User: The target is a bacterial Nudix hydrolase domain-containing protein, or possibly one domain of it: MSNKKVAGTIMLNLNDGSKKFLVHPVGESMAFVTTKVSEEMTGLASMLQVFKEEIQLDVTSINLVELTNAHTDAENMPLFVFEMNEDHMIPTVDDRYVWERPSELKNLLASYDIQGVPMF

The starting binder is a nanobody: EVQLVESGGGVVQPGGSLRLSCAASGSDASFEAMYWYRQAAGIERELIATIEDDGTTKYVDSVKGRFTISRDNSENTMYLQMNSLRAEDTGLYYCAAAYDEEFVFAVYWGQGTLVTVSS

This is the structural model for those sequences.
Amino acid sequence: MSNKKVAGTIMLNLNDGSKKFLVHPVGESMAFVTTKVSEEMTGLASMLQVFKEEIQLDVTSINLVELTNAHTDAENMPLFVFEMNEDHMIPTVDDRYVWERPSELKNLLASYDIQGVPMF
Amino acid sequence: EVQLVESGGGVVQPGGSLRLSCAASGSDASFEAMYWYRQAAGIERELIATIEDDGTTKYVDSVKGRFTISRDNSENTMYLQMNSLRAEDTGLYYCAAAYDEEFVFAVYWGQGTLVTVSS
Repeated sequence: MSNKKVAGTIMLNLNDGSKKFLVHPVGESMAFVTTKVSEEMTGLASMLQVFKEEIQLDVTSINLVELTNAHTDAENMPLFVFEMNEDHMIPTVDDRYVWERPSELKNLLASYDIQGVPMF
Repeated sequence: EVQLVESGGGVVQPGGSLRLSCAASGSDASFEAMYWYRQAAGIERELIATIEDDGTTKYVDSVKGRFTISRDNSENTMYLQMNSLRAEDTGLYYCAAAYDEEFVFAVYWGQGTLVTVSS
């Protein structure tokens, strides 16, 4: 049993040049998408599986663009940042996940110690 | 504790080749996935290649067909073979890897190796 977790988000490039990020609402706050990593899969593969199976995205249309760490008082998680264009987006049917503007991410980013993620 | 060290950078003419290496030290643990980034002056760093523990690779379009990532798990070392180099490939090349310890799962970065492509 692995206690390993990874975090992820997708930077959605909108046709008007603006961006949104995939997040997980938790109460009144936001969090990155997270998943436990099985011993049989990499952290990258585990995150892509969540996007494919829970969010029903075409994982061939998303690309990893940044890899860093999301550190909290309790744990460290590798953070995977992906990129996707709006024309590949499908509506999600799972209300656990939403697309948010960068201006709404301040509290999320304040809850982690993250470095080297300039696209936020 | 874990340290990644890149080597193999240098000065090369356009059309030339270089082979970069990324070696881990400070632990005997296996890395699951490994990555190459590059950073040109004044630009944000760019992920250019990935290799997973099963050998699966992925590349950005700008390097496909010219660069090849590989790994030697027995040496805990990753490589980037760069062929048909262009001036636009000039930059600092970093390796990164996800590393599993008993109580820590983390990404580690190297300090980078400089590649200069100039005529």

Where do they meet?

Reply: The site covers target strands that include Val6, Asn63 to Asn69, Asn76 and Pro78, along with nearby Lys4, Thr42 and Gly43. The nanobody reaches it with all three CDR loops and part of its framework. Numbering is sequential along each chain, not an antibody scheme. All structures and binding outcomes here are computed predictions, not laboratory measurements.

Each candidate is built on the best design so far, the reference, and compared with it. Substitutions are always in the binder.

User: What happens with Glu32 to Asp plus Lys58 to Glu?

Reply: The pair is predicted to be very harmful. In the reference, Glu32 in CDR1 rests against target Thr42 and hydrogen-bonds to the Gly43 backbone, while Lys58 in CDR2 bonds to target Asn63 and the Ile62 backbone. The candidate has no reliable placement, so the shorter acid and the charge reversal cannot be judged separately.

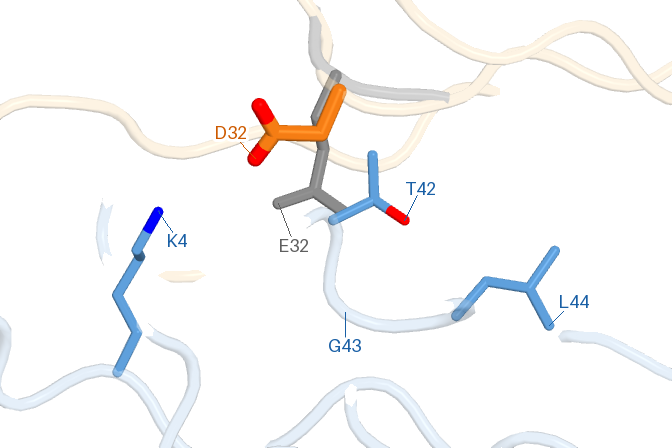
Glu32 to Asp is overlaid on the reference pose near target Thr42 and Gly43, with the old side chain gray, the new one orange and target residues blue. Each close-up shows one of several predicted models, with close polar atoms joined by dashes; the text counts only contacts that most of the models share.

User: And Glu52 to Leu?

Reply: The predicted effect is strongly negative. Glu52 in CDR2 hydrogen-bonds to target Thr42, which a leucine side chain cannot do. Losing that bond is a plausible cause, though the new complex is too uncertain to inspect.

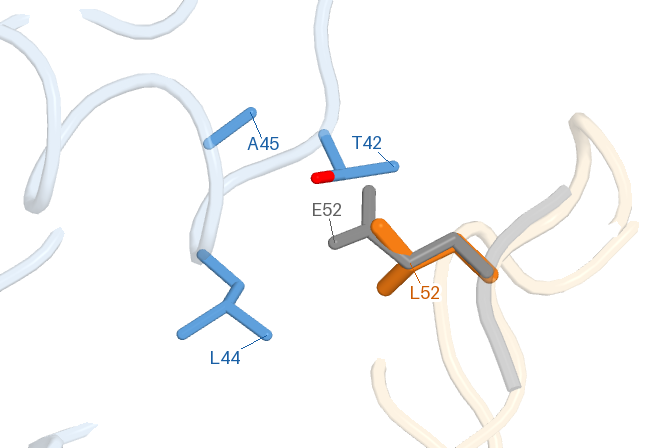
Glu52 to Leu is overlaid on the reference pose beside target Thr42, Leu44 and Ala45.

User: How about Phe105 to Ser with Ala106 to His?

Reply: This candidate is predicted to bind far more weakly. In CDR3, Phe105 lies against target Lys4, Val6 and Pro78, and its backbone bonds to Asn76. Ala106 only grazes target Asn69, Asn76 and Pro78. No dependable pose emerges, and either the lost ring or the added bulk could be responsible.

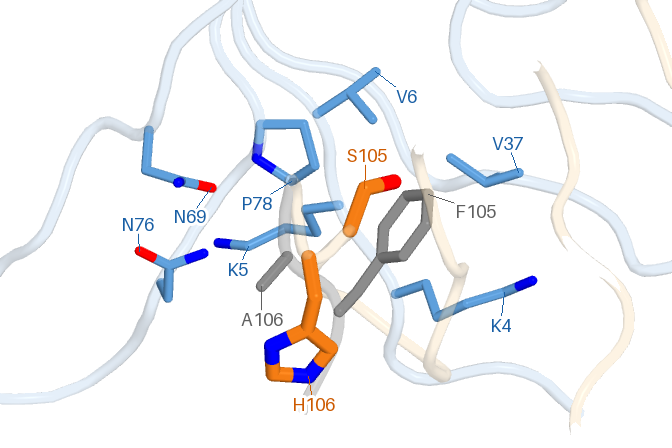
Phe105 to Ser and Ala106 to His are overlaid on the reference pose near target Lys4, Val6, Asn76 and Pro78.

User: What does Ala106 to Trp do alone?

Reply: It is predicted to be very harmful. Alanine's light contacts give way to a complex that cannot be modelled with confidence, suggesting that a large ring is hard to accommodate beside these target strands.

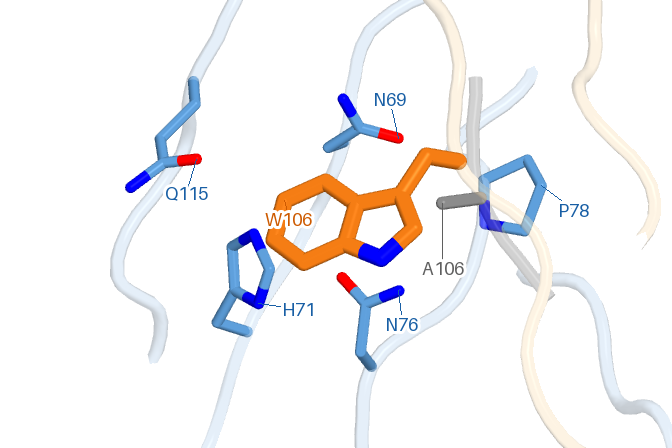
Ala106 to Trp is shown with target Asn69, His71, Asn76 and Pro78.

User: What about Tyr35 to Asp and Phe105 to Arg?

Reply: Much weaker binding is predicted. Tyr35 in CDR1 covers target Leu64 and Leu67, as Phe105 covers Val6 and Pro78. Charged groups probably suit these hydrophobic patches poorly, but the candidate has no trustworthy pose and neither substitution is isolated.

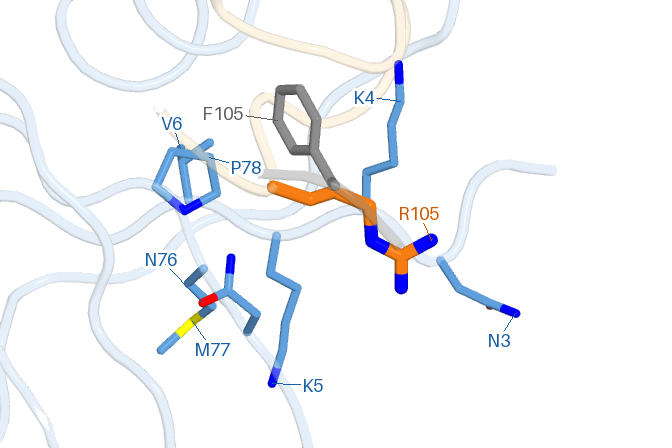
Phe105 to Arg is overlaid on the reference pose near target Lys4, Val6 and Pro78.

User: And Glu32 to Leu with Tyr35 to Trp?

Reply: Their predicted effect is strongly negative. Leucine removes the carboxylate near target Gly43, and tryptophan may be too large for tyrosine's place against target Leu64 and Leu67. Both explanations are inferences, since the new contacts are unresolved.

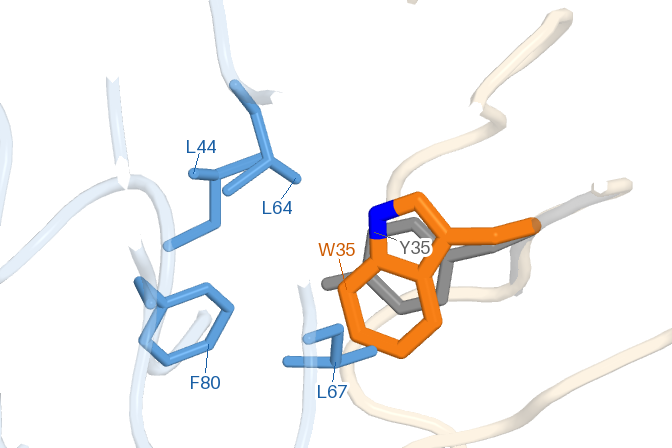
Tyr35 to Trp is overlaid on the reference pose among target Leu44, Leu64, Leu67 and Phe80.

User: What happens with Glu32 to Asp by itself?

Reply: It is predicted to be very helpful, and this candidate becomes the reference. Asp32 keeps the contact with target Thr42 and the bond to the Gly43 backbone, and binder Asp53 now also meets Thr42. An acid one carbon shorter may let the loops sit closer. This also points to Lys58 to Glu as the damaging part of the earlier pair.

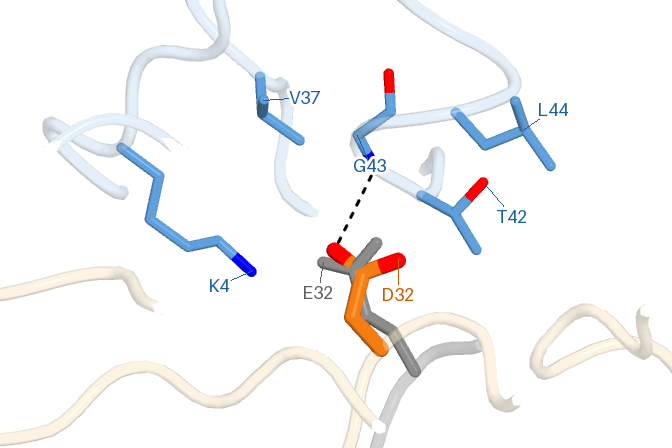
Glu32 to Asp is shown with target Thr42, Gly43 and Leu44.

User: How does Phe105 to Tyr fare?

Reply: It is predicted to be harmless, with no clear gain, so the reference keeps Phe105. Tyrosine preserves the ring's contacts and adds a hydrogen bond to the target Gly43 backbone, while binder Glu44 picks up target Pro118. Extra contacts do not necessarily improve a prediction.

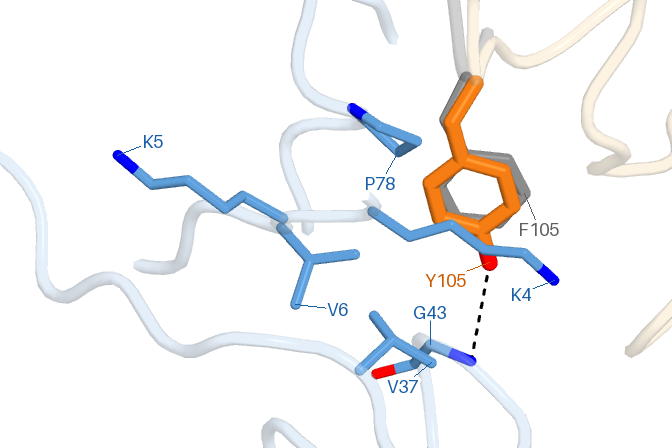
Phe105 to Tyr is shown with target Lys4, Val6, Gly43 and Pro78.

User: What about Glu52 to Val plus Phe105 to Thr?

Reply: The candidate is predicted to bind much more weakly. Valine cannot make Glu52's bond to target Thr42, and threonine offers far less surface to target Val6 and Pro78 than a ring. Either loss could matter, and there is no reliable pose to consult.

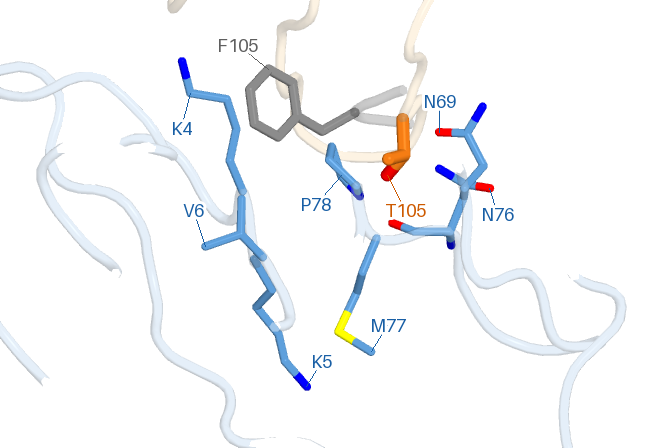
Phe105 to Thr is overlaid on the reference pose near target Lys4, Val6 and Pro78.

User: And Ala98 to Val with Phe105 to Tyr?

Reply: This pair is predicted to bind more tightly, and both substitutions join Asp32 in the reference. Ala98 in CDR3 has no stable target contact, whereas Val98 brushes target Pro78 and Phe80. Tyr105 keeps the ring's contacts, reaches target Val37 and bonds to the Gly43 backbone.

Elsewhere, binder Tyr37 trades its contacts with target Glu66 for a bond to the Val65 backbone. Binder Asp100 gains a salt bridge to target Lys4, binder Val107 gains target Thr68, and binder Leu47 loses target Val65. Since Tyr105 alone is neutral, valine appears to matter, perhaps by filling a hydrophobic gap, but it may need the tyrosine too.

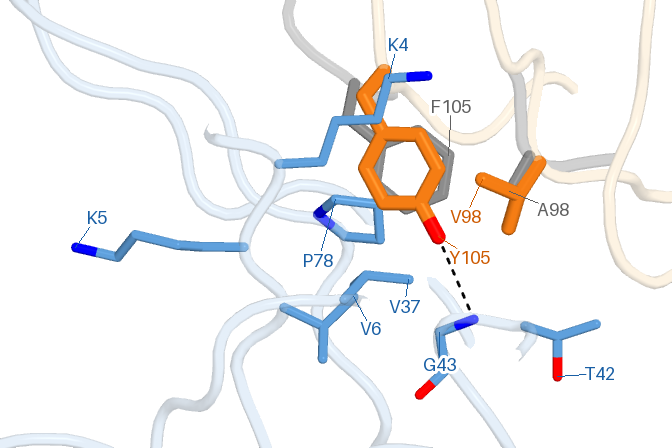
Phe105 to Tyr and Ala98 to Val are shown with target Val6, Val37, Gly43 and Pro78.

User: What does Asp28 to Ile do?

Reply: The predicted effect is negative. Neither residue at this CDR1 position makes lasting contact with the target, yet binder Glu52 loses its bond to target Thr42. A shift in loop shape is possible, but direct contacts do not explain the result.

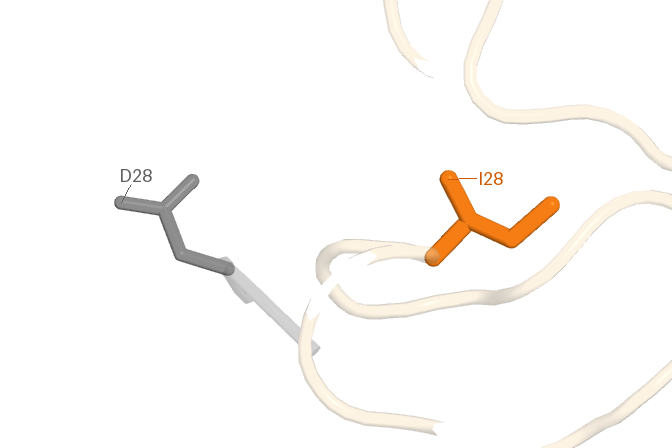
Asp28 to Ile is shown with the old binder overlaid on the new pose and no target residue close enough to draw.

User: How about Phe103 to Asp with Ala106 to Trp?

Reply: Together they are predicted to be harmful. Phe103 in CDR3 has no consistent target partner, while Asp103 bonds to target Ser2 and the Asn3 backbone. Trp106 presses against target His71 and Asn76, and binder Val104 also meets Asn76. However, Tyr105 loses its bond to target Gly43, so the new contacts may come at the cost of how CDR3 sits.

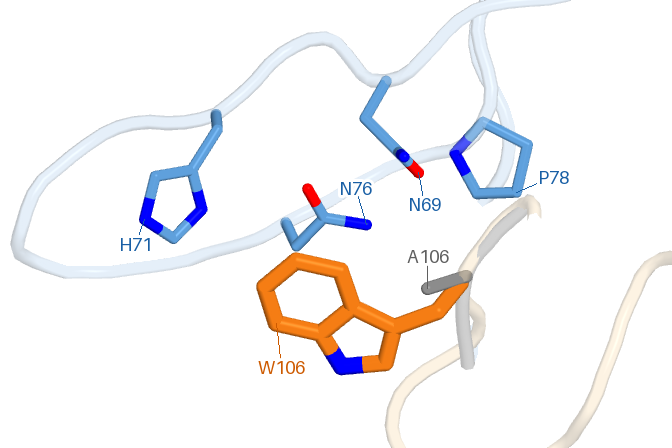
Ala106 to Trp is shown beside target Asn69, His71, Asn76 and Pro78.

User: What does Glu52 to Leu do on this reference?

Reply: It is predicted to weaken binding. Leucine still touches target Thr42, but the hydrogen bond is gone. The penalty is smaller than on the starting design, yet both results suggest that this hydroxyl prefers a polar partner.

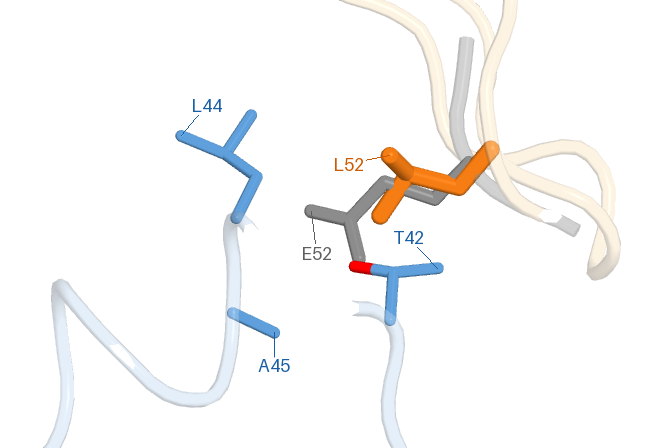
Glu52 to Leu is shown with target Thr42, Leu44 and Ala45.

User: And Asp53 to Ser?

Reply: The predicted effect is neutral, and the reference keeps Asp53. Either side chain at this CDR2 position only skims target Thr42, so the charge seems dispensable.

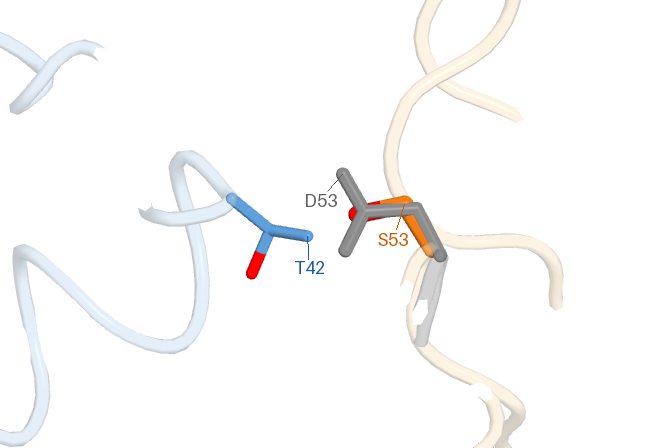
Asp53 to Ser is shown beside target Thr42.

User: What about Glu52 to Leu together with Ala106 to Trp?

Reply: The combination is predicted to be very harmful. Position 52 loses its bond to target Thr42 and keeps no stable contact, while Trp106 leans on target Asn69 and Asn76. The drop exceeds that of Leu52 alone, supporting the idea that bulk at 106 disturbs the fit.

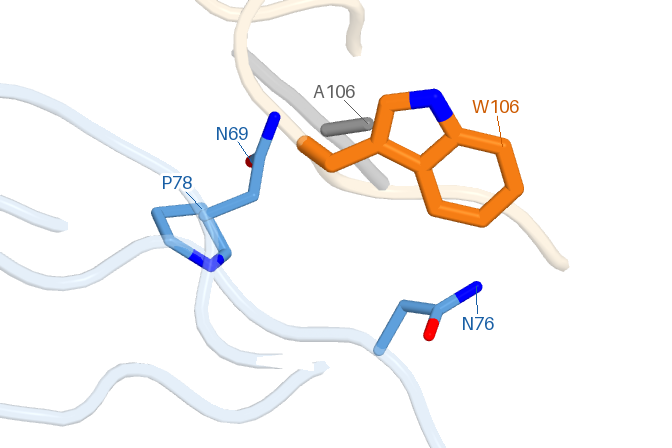
Ala106 to Trp is shown with target Asn69, Asn76 and Pro78.

User: How does Asp32 to Glu with Glu102 to Asp fare?

Reply: This candidate is predicted to bind more weakly. Position 32 keeps its contacts with target Thr42 and Gly43, and neither acid at 102 in CDR3 engages the target steadily, but binder Tyr37 loses its bond to the target Val65 backbone. The result fits a preference for the shorter acid at 32, though Asp102 may contribute.

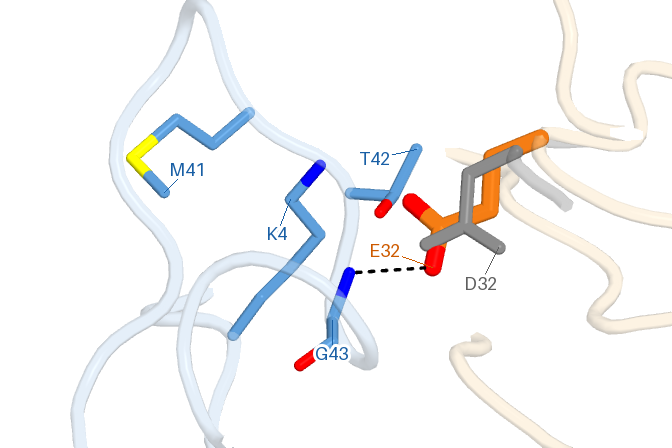
Asp32 to Glu is shown with target Lys4, Met41, Thr42 and Gly43.

User: Which design is best overall?

Reply: The one carrying Glu32 to Asp, Ala98 to Val and Phe105 to Tyr. It is predicted to bind far more tightly than the start, with a confidently modelled interface.

Its sequence is: EVQLVESGGGVVQPGGSLRLSCAASGSDASFDAMYWYRQAAGIERELIATIEDDGTTKYVDSVKGRFTISRDNSENTMYLQMNSLRAEDTGLYYCAAVYDEEFVYAVYWGQGTLVTVSS

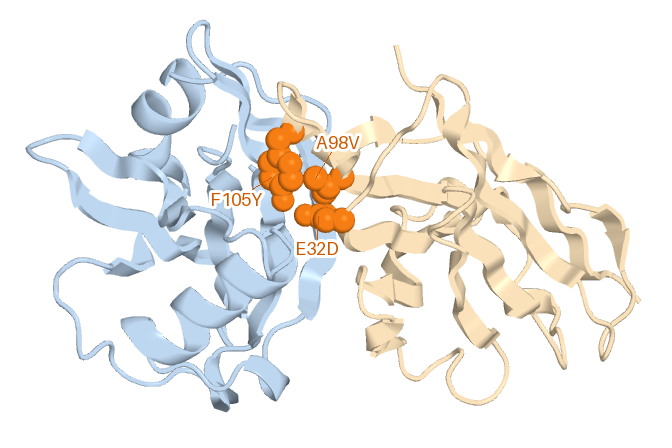
The whole final complex shows the target in pale blue and the binder in pale orange, with side chains that differ from the start as orange spheres.

User: What does this target want from a binder?

Reply: The predictions favor hydrogen-bonding partners for target Thr42 and Gly43: a short acid at binder position 32 and glutamate at 52. They favor an aromatic ring at 105 over target Val6 and Pro78, best as tyrosine paired with Val98, and a small residue at 106.

Binder Tyr35, Leu47 and Val107 cover the hydrophobic surface around target Leu64 and Leu67. Binder Tyr37, Val107 and Trp109 bond to that strand's backbone, while Arg45 and Asp100 form salt bridges with target Glu66 and Lys4, respectively. None of these is varied alone, so their roles rest mainly on the modelled contacts.

The predictions argue against leucine at 52, tryptophan at 106, isoleucine at 28 and probably charge reversal at 58. Replacing Tyr35 or removing the ring at 105 also looks unfavorable, though that evidence comes only from paired substitutions.